Recognition of an actinomycete head decoration protein by a helical minibinder

A phenylalanine on a strand near the C terminus marked this site on a head decoration protein from Actinomycetes. Beside it lay more hydrophobic residues and a loop containing two consecutive serines.

Target sequence, possibly a single domain of the protein: MTDIGVYETQFQSENLAWDLSSPGVPFTDGGTLDVSLFTQAQHFAKGYIPAGTVLGKKTSTGLLGPYLNTASDGRETAVGILRASVHVIQPNGTQKAKVGCALLKAFAVISVSKLPFTSATAAAGGYIDTAGQADLPTIFFAA

Starting binder, 74 residues: SRQVERFMERALRHIERETGGRPMTPEEEARYAAMITAVAEDHPRIVRRALRRMERRAGRHLARFLRRVRREIQ

Predicted structure:
């Protein structure tokens, strides 16, 4: 029914064109996003962080933020890809501080050209690059 | 497991599509081999089986590459 976001419909809320995996094959894990590590304009302008966001872990907290190869807080190592979009704006208009998520960690086939972010659209991270692909050696990044 | 085997089959089909029967560039060979050997670290028999299946149906260039990688597993 609805077109956008996790809470719009259970059948149409996700743009998963980047996920070329066989159903049920990827290894997934749970985690917690630290929303303060993301930038509203780049990562959640529509109120959600989209599925396909590449994630890194801040070592001091164990919380997830956007992967960025030039980071120095642990997020310079890619640890997975956000499996489903996560809404981060509360009904009163404020940003959530932390939110639970699922991430793909292995055995996924990913279309790079259909991922939500690039270095041009999200300089603060969340896109894939050669170093990030090397951090996820059991994920195949297809053109 | 069967999930790893299904992943390998799908990834190899995508490699076949990307290369289109042409010789691979050295960069492509390194990238594909890195993924294959990473999966094979924990699943060598599954990976070898998937490689043999693709070798039988792939064109000459891909089959030769997969055979080379398969011989280096273990």
């Amino acid at each position: 029914m609805t077109d956008i976001g996790v809470y719009e419909t259970q059948f149409q809320s996700e743009n998963l064109a980047w996920d070329l995996s066989s159903p049920g094959v990827p290894f997934t894990d749970g985690g917690t996003l630290d929303v303060s590590l993301f930038t509203q304009a780049q990562h959640f302008a529509k109120g959600y962080i989209p599925a396909g966001t590449v994630l890194g872990k801040k070592t001091s907290t164990g919380l997830l933020g956007p992967y960025l190869n030039t980071a120095s807080d642990g997020r310079e190592t890619a640890v997975g890809i956000l499996r489903a979009s996560v809404h981060v704006i509360q009904p009163n208009g404020t940003q959530k501080a932390k939110v639970g998520c699922a991430l793909l960690k292995a055995f996924a086939v990913i279309s790079v050209s259909k991922l939500p972010f690039t270095s041009a659209t999200a300089a603060a991270g969340g896109y894939i690059d050669t170093a990030g692909q090397a951090d996820l050696p059991t994920i195949f990044f297809a053109a | 497991s069967r999930q790893v085997e299904r992943f390998m089959e799908r990834a190899l089909r995508h490699i076949e599509r990307e290369t289109g029967g042409r010789p691979m560039t050295p960069e492509e060979e390194a990238r594909y081999a890195a993924m294959i050997t990473a999966v094979a670290e924990d699943h060598p028999r599954i990976v070898r089986r998937a490689l043999r299946r693709m070798e039988r149906r792939a064109g000459r260039h891909l089959a030769r590459f997969l055979r080379r990688v398969r011989r280096e597993i273990q």

All structures and binding outcomes described here were computational estimates, and none was measured.

The binder's first helix initially ran from the target's L20–V25 loop past F107 and V109 to that phenylalanine, F140, while its second helix covered target residues P137, T138 and F140. Each variant carried substitutions in the binder and was compared with the baseline, the best design up to that point.

1. V4N and R10L, both in the first helix, were predicted to impair binding severely. V4 had rested on target F107, and R10 had hydrogen-bonded to the target's L20–S22 segment. No reliable bound arrangement emerged. A polar amide beside an aromatic ring and a leucine unable to make side-chain hydrogen bonds were both plausible liabilities.

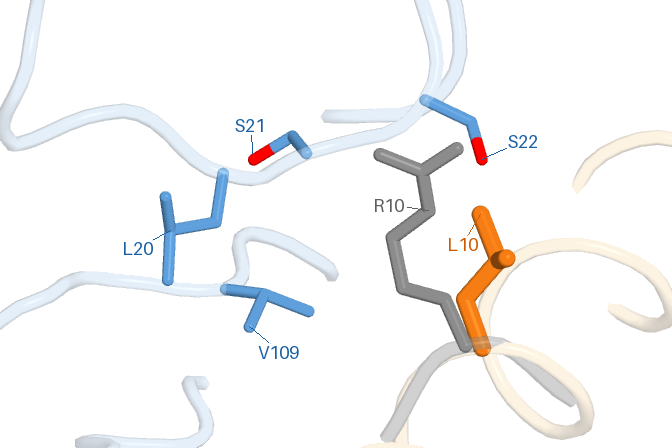
R10L near target L20, S21, S22 and V109, with the variant laid onto the earlier pose (old side chain gray, new one orange, target residues blue). The close-ups each come from a single predicted structure, whose polar contacts are dashed; the text counts only contacts that most of the models share.

2. The variant with R10L and A38M scored far below the baseline. Besides giving up the arginine's hydrogen bonds, it enlarged a small second-helix residue that had lain against target P137. Methionine may have crowded that spot, but without a dependable model of the complex the cause stayed open.

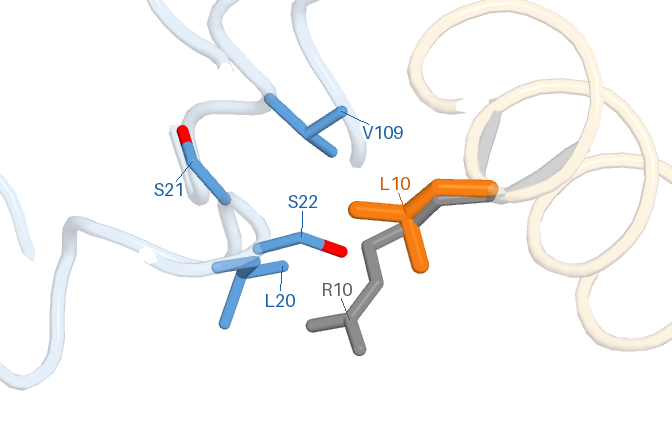
R10L beside target L20, S21, S22 and V109.

3. Y32Q with A38E, in the second helix, was expected to give a much weaker binder. Y32 had packed against target F140, and A38 against P137. No convincing complex was found, perhaps because both nonpolar contacts were handed to polar side chains, one of them charged.

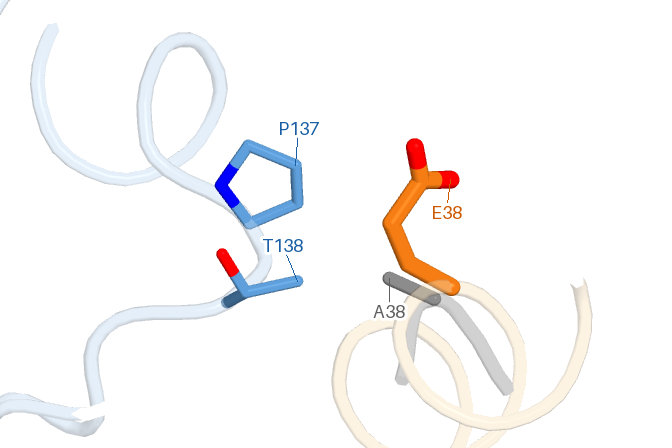
A38E near target P137 and T138, with the variant laid onto the earlier pose.

4. F7L and I15R, in the first helix, were predicted to impair binding greatly. F7 had spanned target F107, A108, V109 and F140, while I15 had helped cover F140. The binder could no longer be placed with confidence. Leucine offered less surface, and arginine brought charge to a hydrophobic contact, so either might have been responsible.

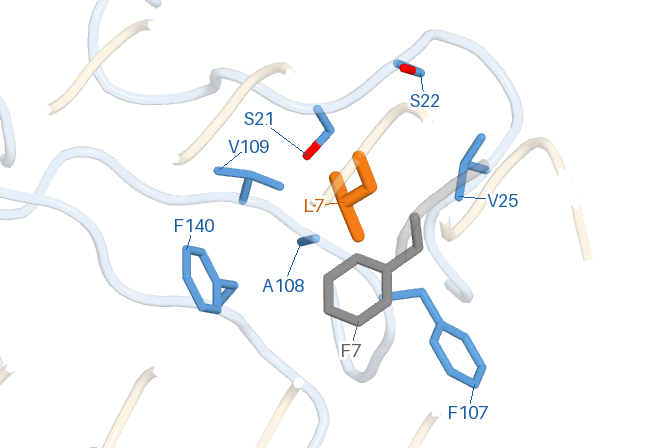
F7L among target S21, S22, V25, F107, A108, V109 and F140.

5. Combining R10K with E18L gave a variant that scored far below the baseline, and its placement was uncertain. Lysine kept the charge of R10 but lacked the branched array of donors that had served target L20, S21 and S22. Leucine could not reproduce the hydrogen bond from E18, further along the first helix, to the backbone of target A143.

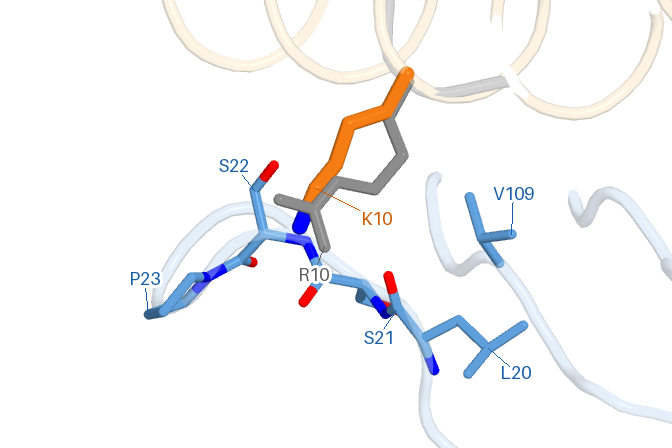
R10K near target L20–P23 and V109, with the variant laid onto the earlier pose.

6. A much weaker binder was expected from Q3D with E18A. These first-helix residues had hydrogen-bonded to the target backbone at opposite ends of the site, Q3 at G24 and E18 at A143. The prediction settled on no credible complex, possibly because a short carboxylate and a methyl group left both ends untethered.

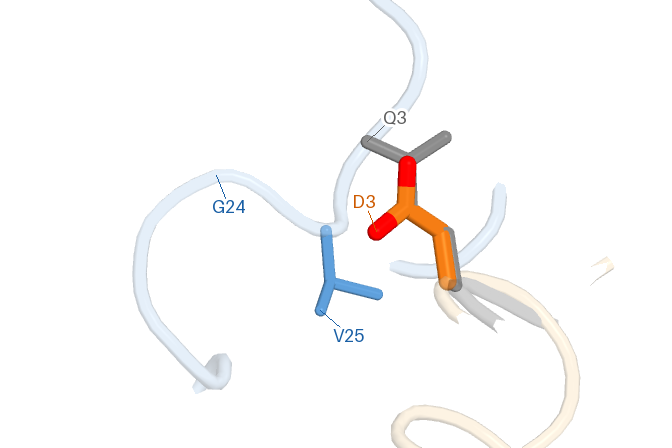
Q3D near target G24 and V25, with the variant laid onto the earlier pose.

7. M35F and D42A, in the second helix, were predicted to improve binding. Among target residues, M35 had touched only F140, whereas F35 covered T138, I139 and F140, suggesting that a broad ring suited this surface. Position 42 made no persistent contact before or after, although removing its charge may have contributed. The gain came despite a few lost contacts, including that of binder F7 with target F140. Both substitutions entered the baseline.

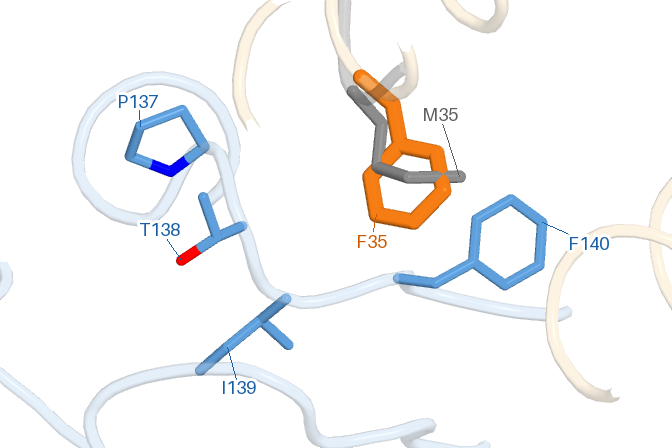
M35F against target P137, T138, I139 and F140.

8. The R31T, A38G variant scored below the baseline. R31, in the second helix, had hydrogen-bonded to the backbone of target F141. In the altered pose that resulted, T31 met target P26 and F27, while G38 left P137 and only grazed V109. Losing a long donor and a small packing group may have let the helix slip.

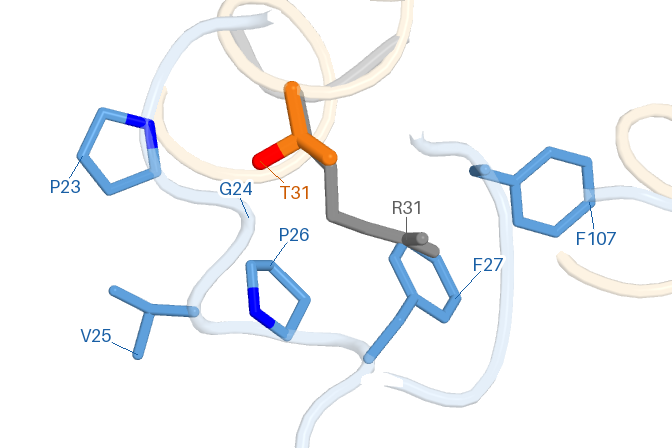
R31T near target P23–F27 and F107, with the old binder laid onto the new pose.

9. Q3R with V4I, near the start of the first helix, was expected to make a stronger binder. R3 retained the glutamine's hydrogen bond to the backbone of target G24 and its contact with V25, and I4 stayed on target F107. The larger side chains may have fitted more closely, but the unchanged partners did not explain the gain. Both were carried forward.

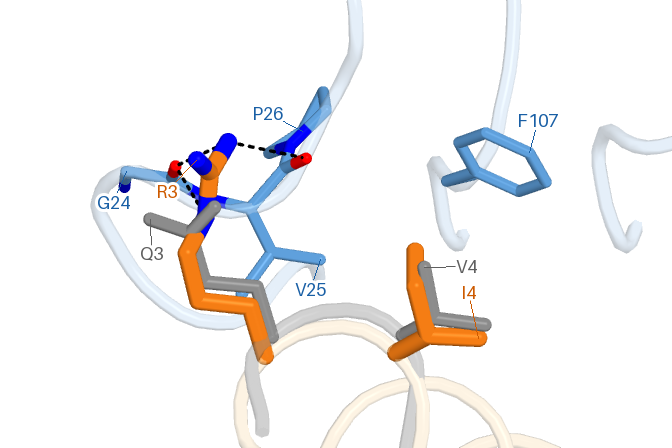
Q3R and V4I beside target G24, V25, P26 and F107.

10. E18L and A38I were predicted to impair binding sharply. The binder adopted another pose, in which position 18 moved from target A143 to F27 and F107, and position 38 from target P137 to S21, S22 and V109. Both new side chains found partners, but these apparently made a poor replacement for the original arrangement.

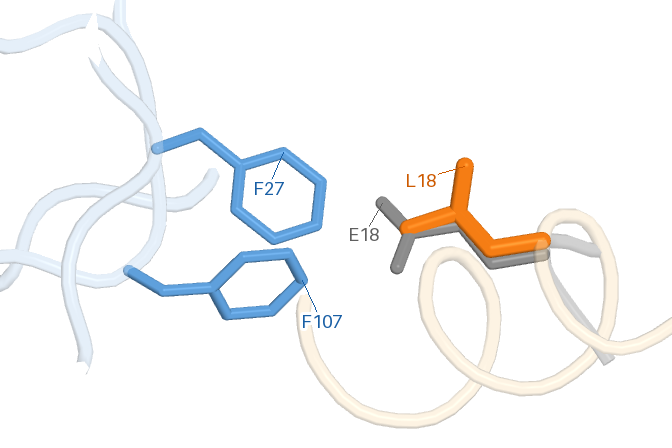
E18L near target F27 and F107, with the old binder laid onto the new pose.

11. With R10I and H43F, the variant scored about level with the baseline and was not kept. I10 gave up the hydrogen bonds to target L20 and S22 but still packed against S21 and V109. Position 43, in the loop after the second helix, touched target F107 with either ring. The arginine's bonds thus appeared dispensable in this setting.

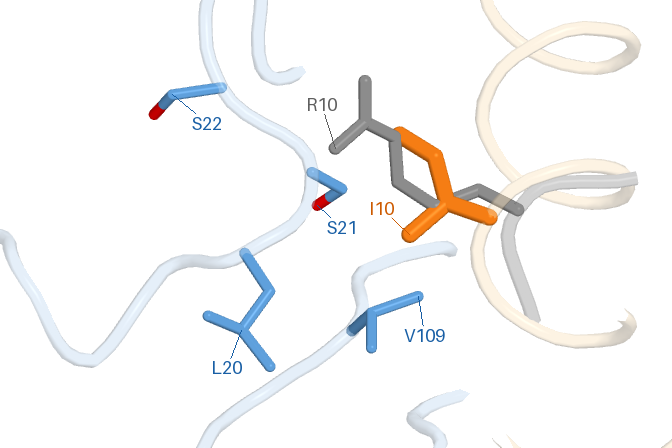
R10I beside target L20, S21, S22 and V109.

12. R3E with A11G was expected to yield a far weaker binder. E3 lost the arginine's hold on target G24 and V25, as might be anticipated for a carboxylate, which cannot donate to backbone carbonyls. G11 lost the alanine's contact with target F140 and merely brushed V109. Glycine may also have destabilized the first helix.

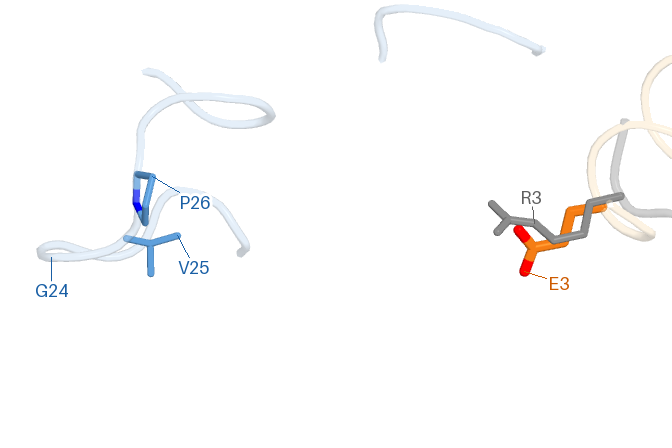
R3E near target G24, V25 and P26.

13. F7N and H14Q were predicted to leave binding essentially unchanged, and the baseline stood. N7 traded the ring's packing on target F107, A108 and V109 for hydrogen bonds to the backbone of S22 and F107. Q14, further along the first helix, kept target F140 and A142 and exchanged V109 for L20. Binder R3 lost its grip on target G24 and V25, which may have offset the new bonds.

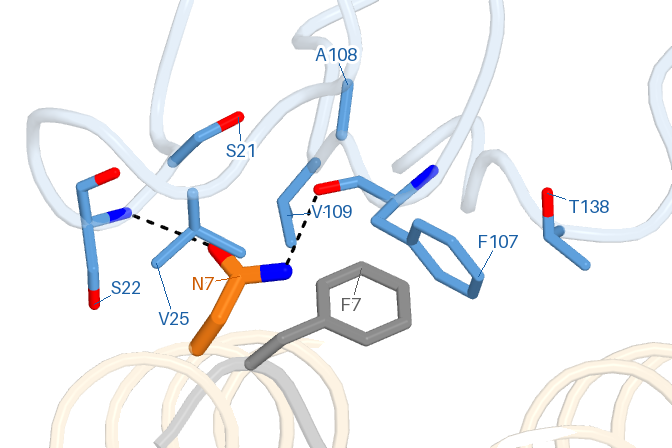
F7N among target S21, S22, V25, F107, V109 and T138.

14. The pairing of R10I with E29Q scored about the same as the baseline and was set aside. I10 lay against target S22 and V109 without the arginine's hydrogen bonds, while position 29, in the second helix, had no lasting contact in either form. Nonpolar packing again seemed sufficient at position 10.

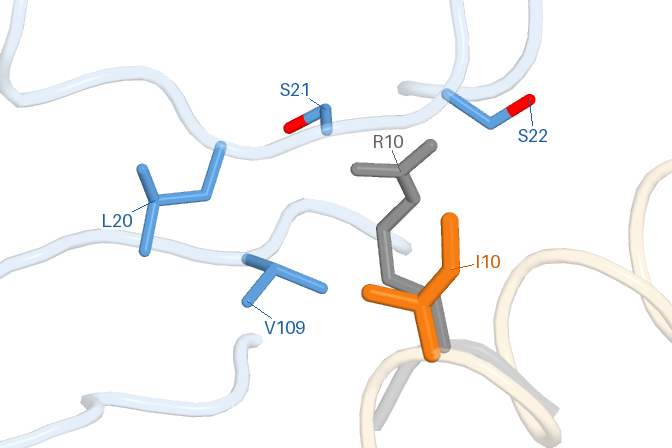
R10I near target L20, S21, S22 and V109.

15. Together, F7N and R10I were predicted to improve binding. N7 replaced aromatic packing with hydrogen bonds to the backbone of target S22 and F107, and I10 covered S22 and V109. Binder R3 also shifted its hydrogen bonding from target G24 toward S22 and P23. Neither substitution had brought a gain with other partners, which suggested cooperation: position 7 took over the polar role as position 10, a helical turn away, became nonpolar. This variant became the baseline.

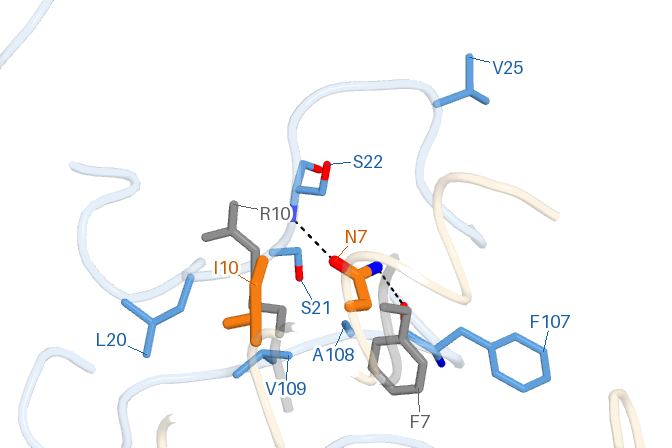
F7N and R10I beside target L20–S22, V25 and F107–V109.

16. A11N with F35L was predicted to impair binding heavily. Both positions had packed on target F140, and F35 had also covered T138 and I139. No trustworthy pose remained. Asparagine may have been too large or polar for the alanine's place, and leucine too small for the ring's.

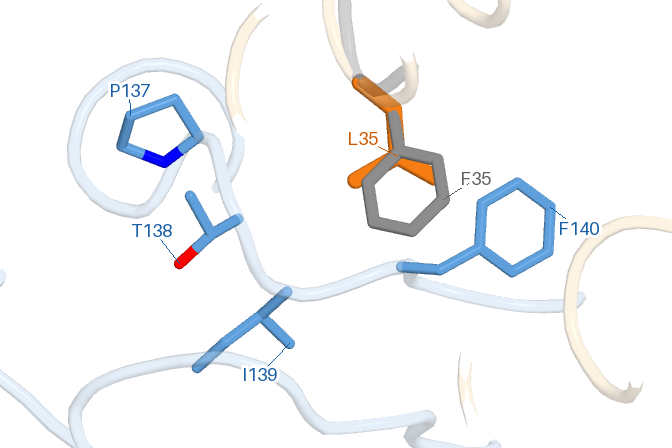
F35L near target P137–F140, with the variant laid onto the earlier pose.

17. R3Q and E18S were expected to give a binder of similar strength, and were not adopted. Q3 kept a hydrogen bond to the backbone of target S22 but lost the arginine's bonds to P23 and V25. S18 no longer reached target A143, while binder H14 gained contact with target F140. A neutral donor seemed adequate at position 3, and the A143 bond was apparently not essential here.

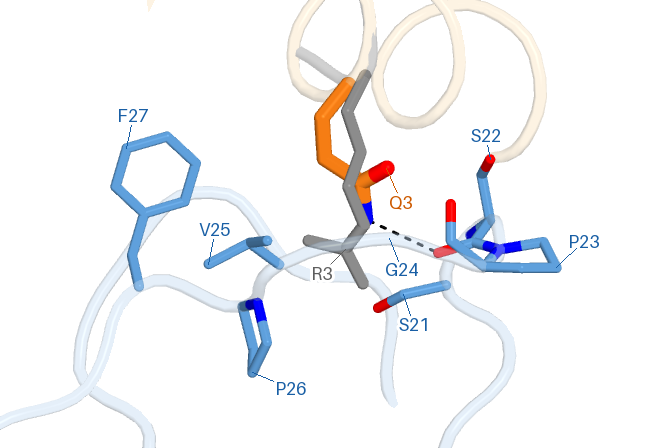
R3Q along the target loop from S21 to F27.

18. The variant carrying R3E and R31M scored far below the baseline. In a changed pose, E3 had no steady partner in place of the target's S22–P26 loop, and M31 lay on target F27 instead of bonding to the F141 backbone. Removing both arginine donors probably cost the binder its orientation, though their separate effects were unresolved.

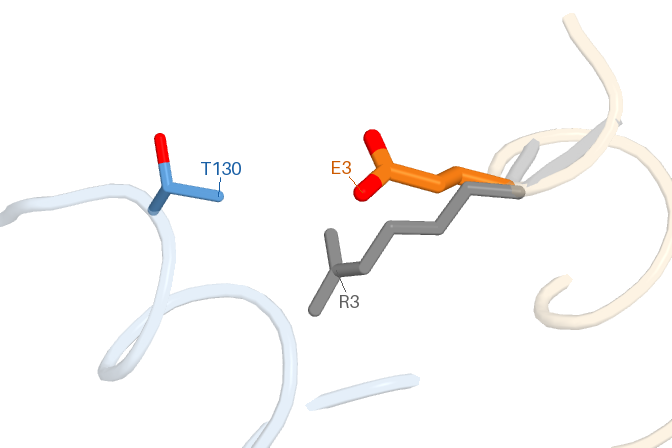
R3E near target T130, with the old binder laid onto the new pose.

19. I4A with F35M was expected to produce a much weaker binder, and no secure placement was found. I4 had packed on target F27 and F107, and F35 on T138, I139 and F140. Both substitutions reduced hydrophobic bulk. Methionine at 35 had supported a pose in the starting design, so the small alanine or the combination may have been decisive.

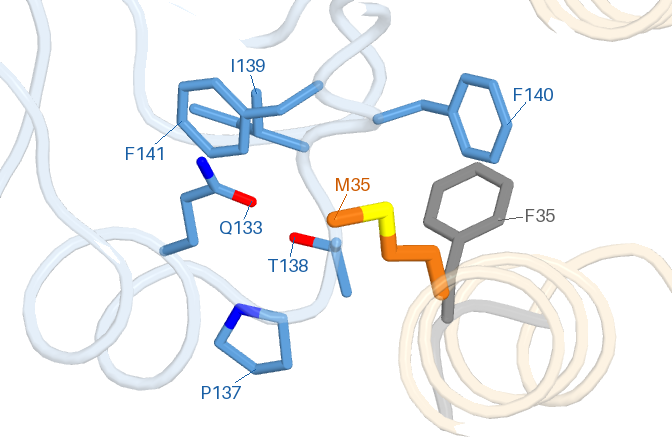
F35M near target Q133 and P137–F141.

The best design overall was variant 15, which carried Q3R, V4I, F7N, R10I, M35F and D42A. It scored far above the starting binder and had a confidently predicted interface.

Final sequence: SRRIERNMEIALRHIERETGGRPMTPEEEARYAAFITAVAEAHPRIVRRALRRMERRAGRHLARFLRRVRREIQ

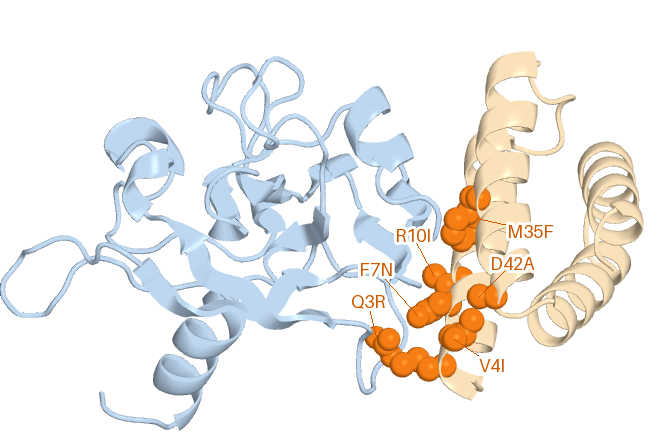
The whole final complex, with the target pale blue, the binder pale orange and side chains that differ from the start shown as orange spheres.

The predictions favored hydrophobic cover for the target's two central phenylalanines. Target F140 was surrounded by binder A11, I15, Y32 and F35, with a small residue favored at 11 and an aromatic ring at 35. Target F107 was covered by binder I4, V39, A42 and H43, with a branched aliphatic residue favored at 4. Alanine at binder position 38 suited target P137.

Around this core, the predictions favored hydrogen bonds to the target backbone: arginine or glutamine at binder position 3 for the S22–V25 loop, asparagine at 7 paired with isoleucine at 10, and arginine at 31 for target F141. Binder E18 reached target A143, although serine was tolerated there.

The changes to avoid were acidic residues at 3, polar or smaller replacements in the hydrophobic core, loss of R31 and departures from alanine at 38. Leucine at 10 or 18 also appeared only in poorly scoring variants. Because substitutions were always tested in pairs, these preferences remained inferences about each position.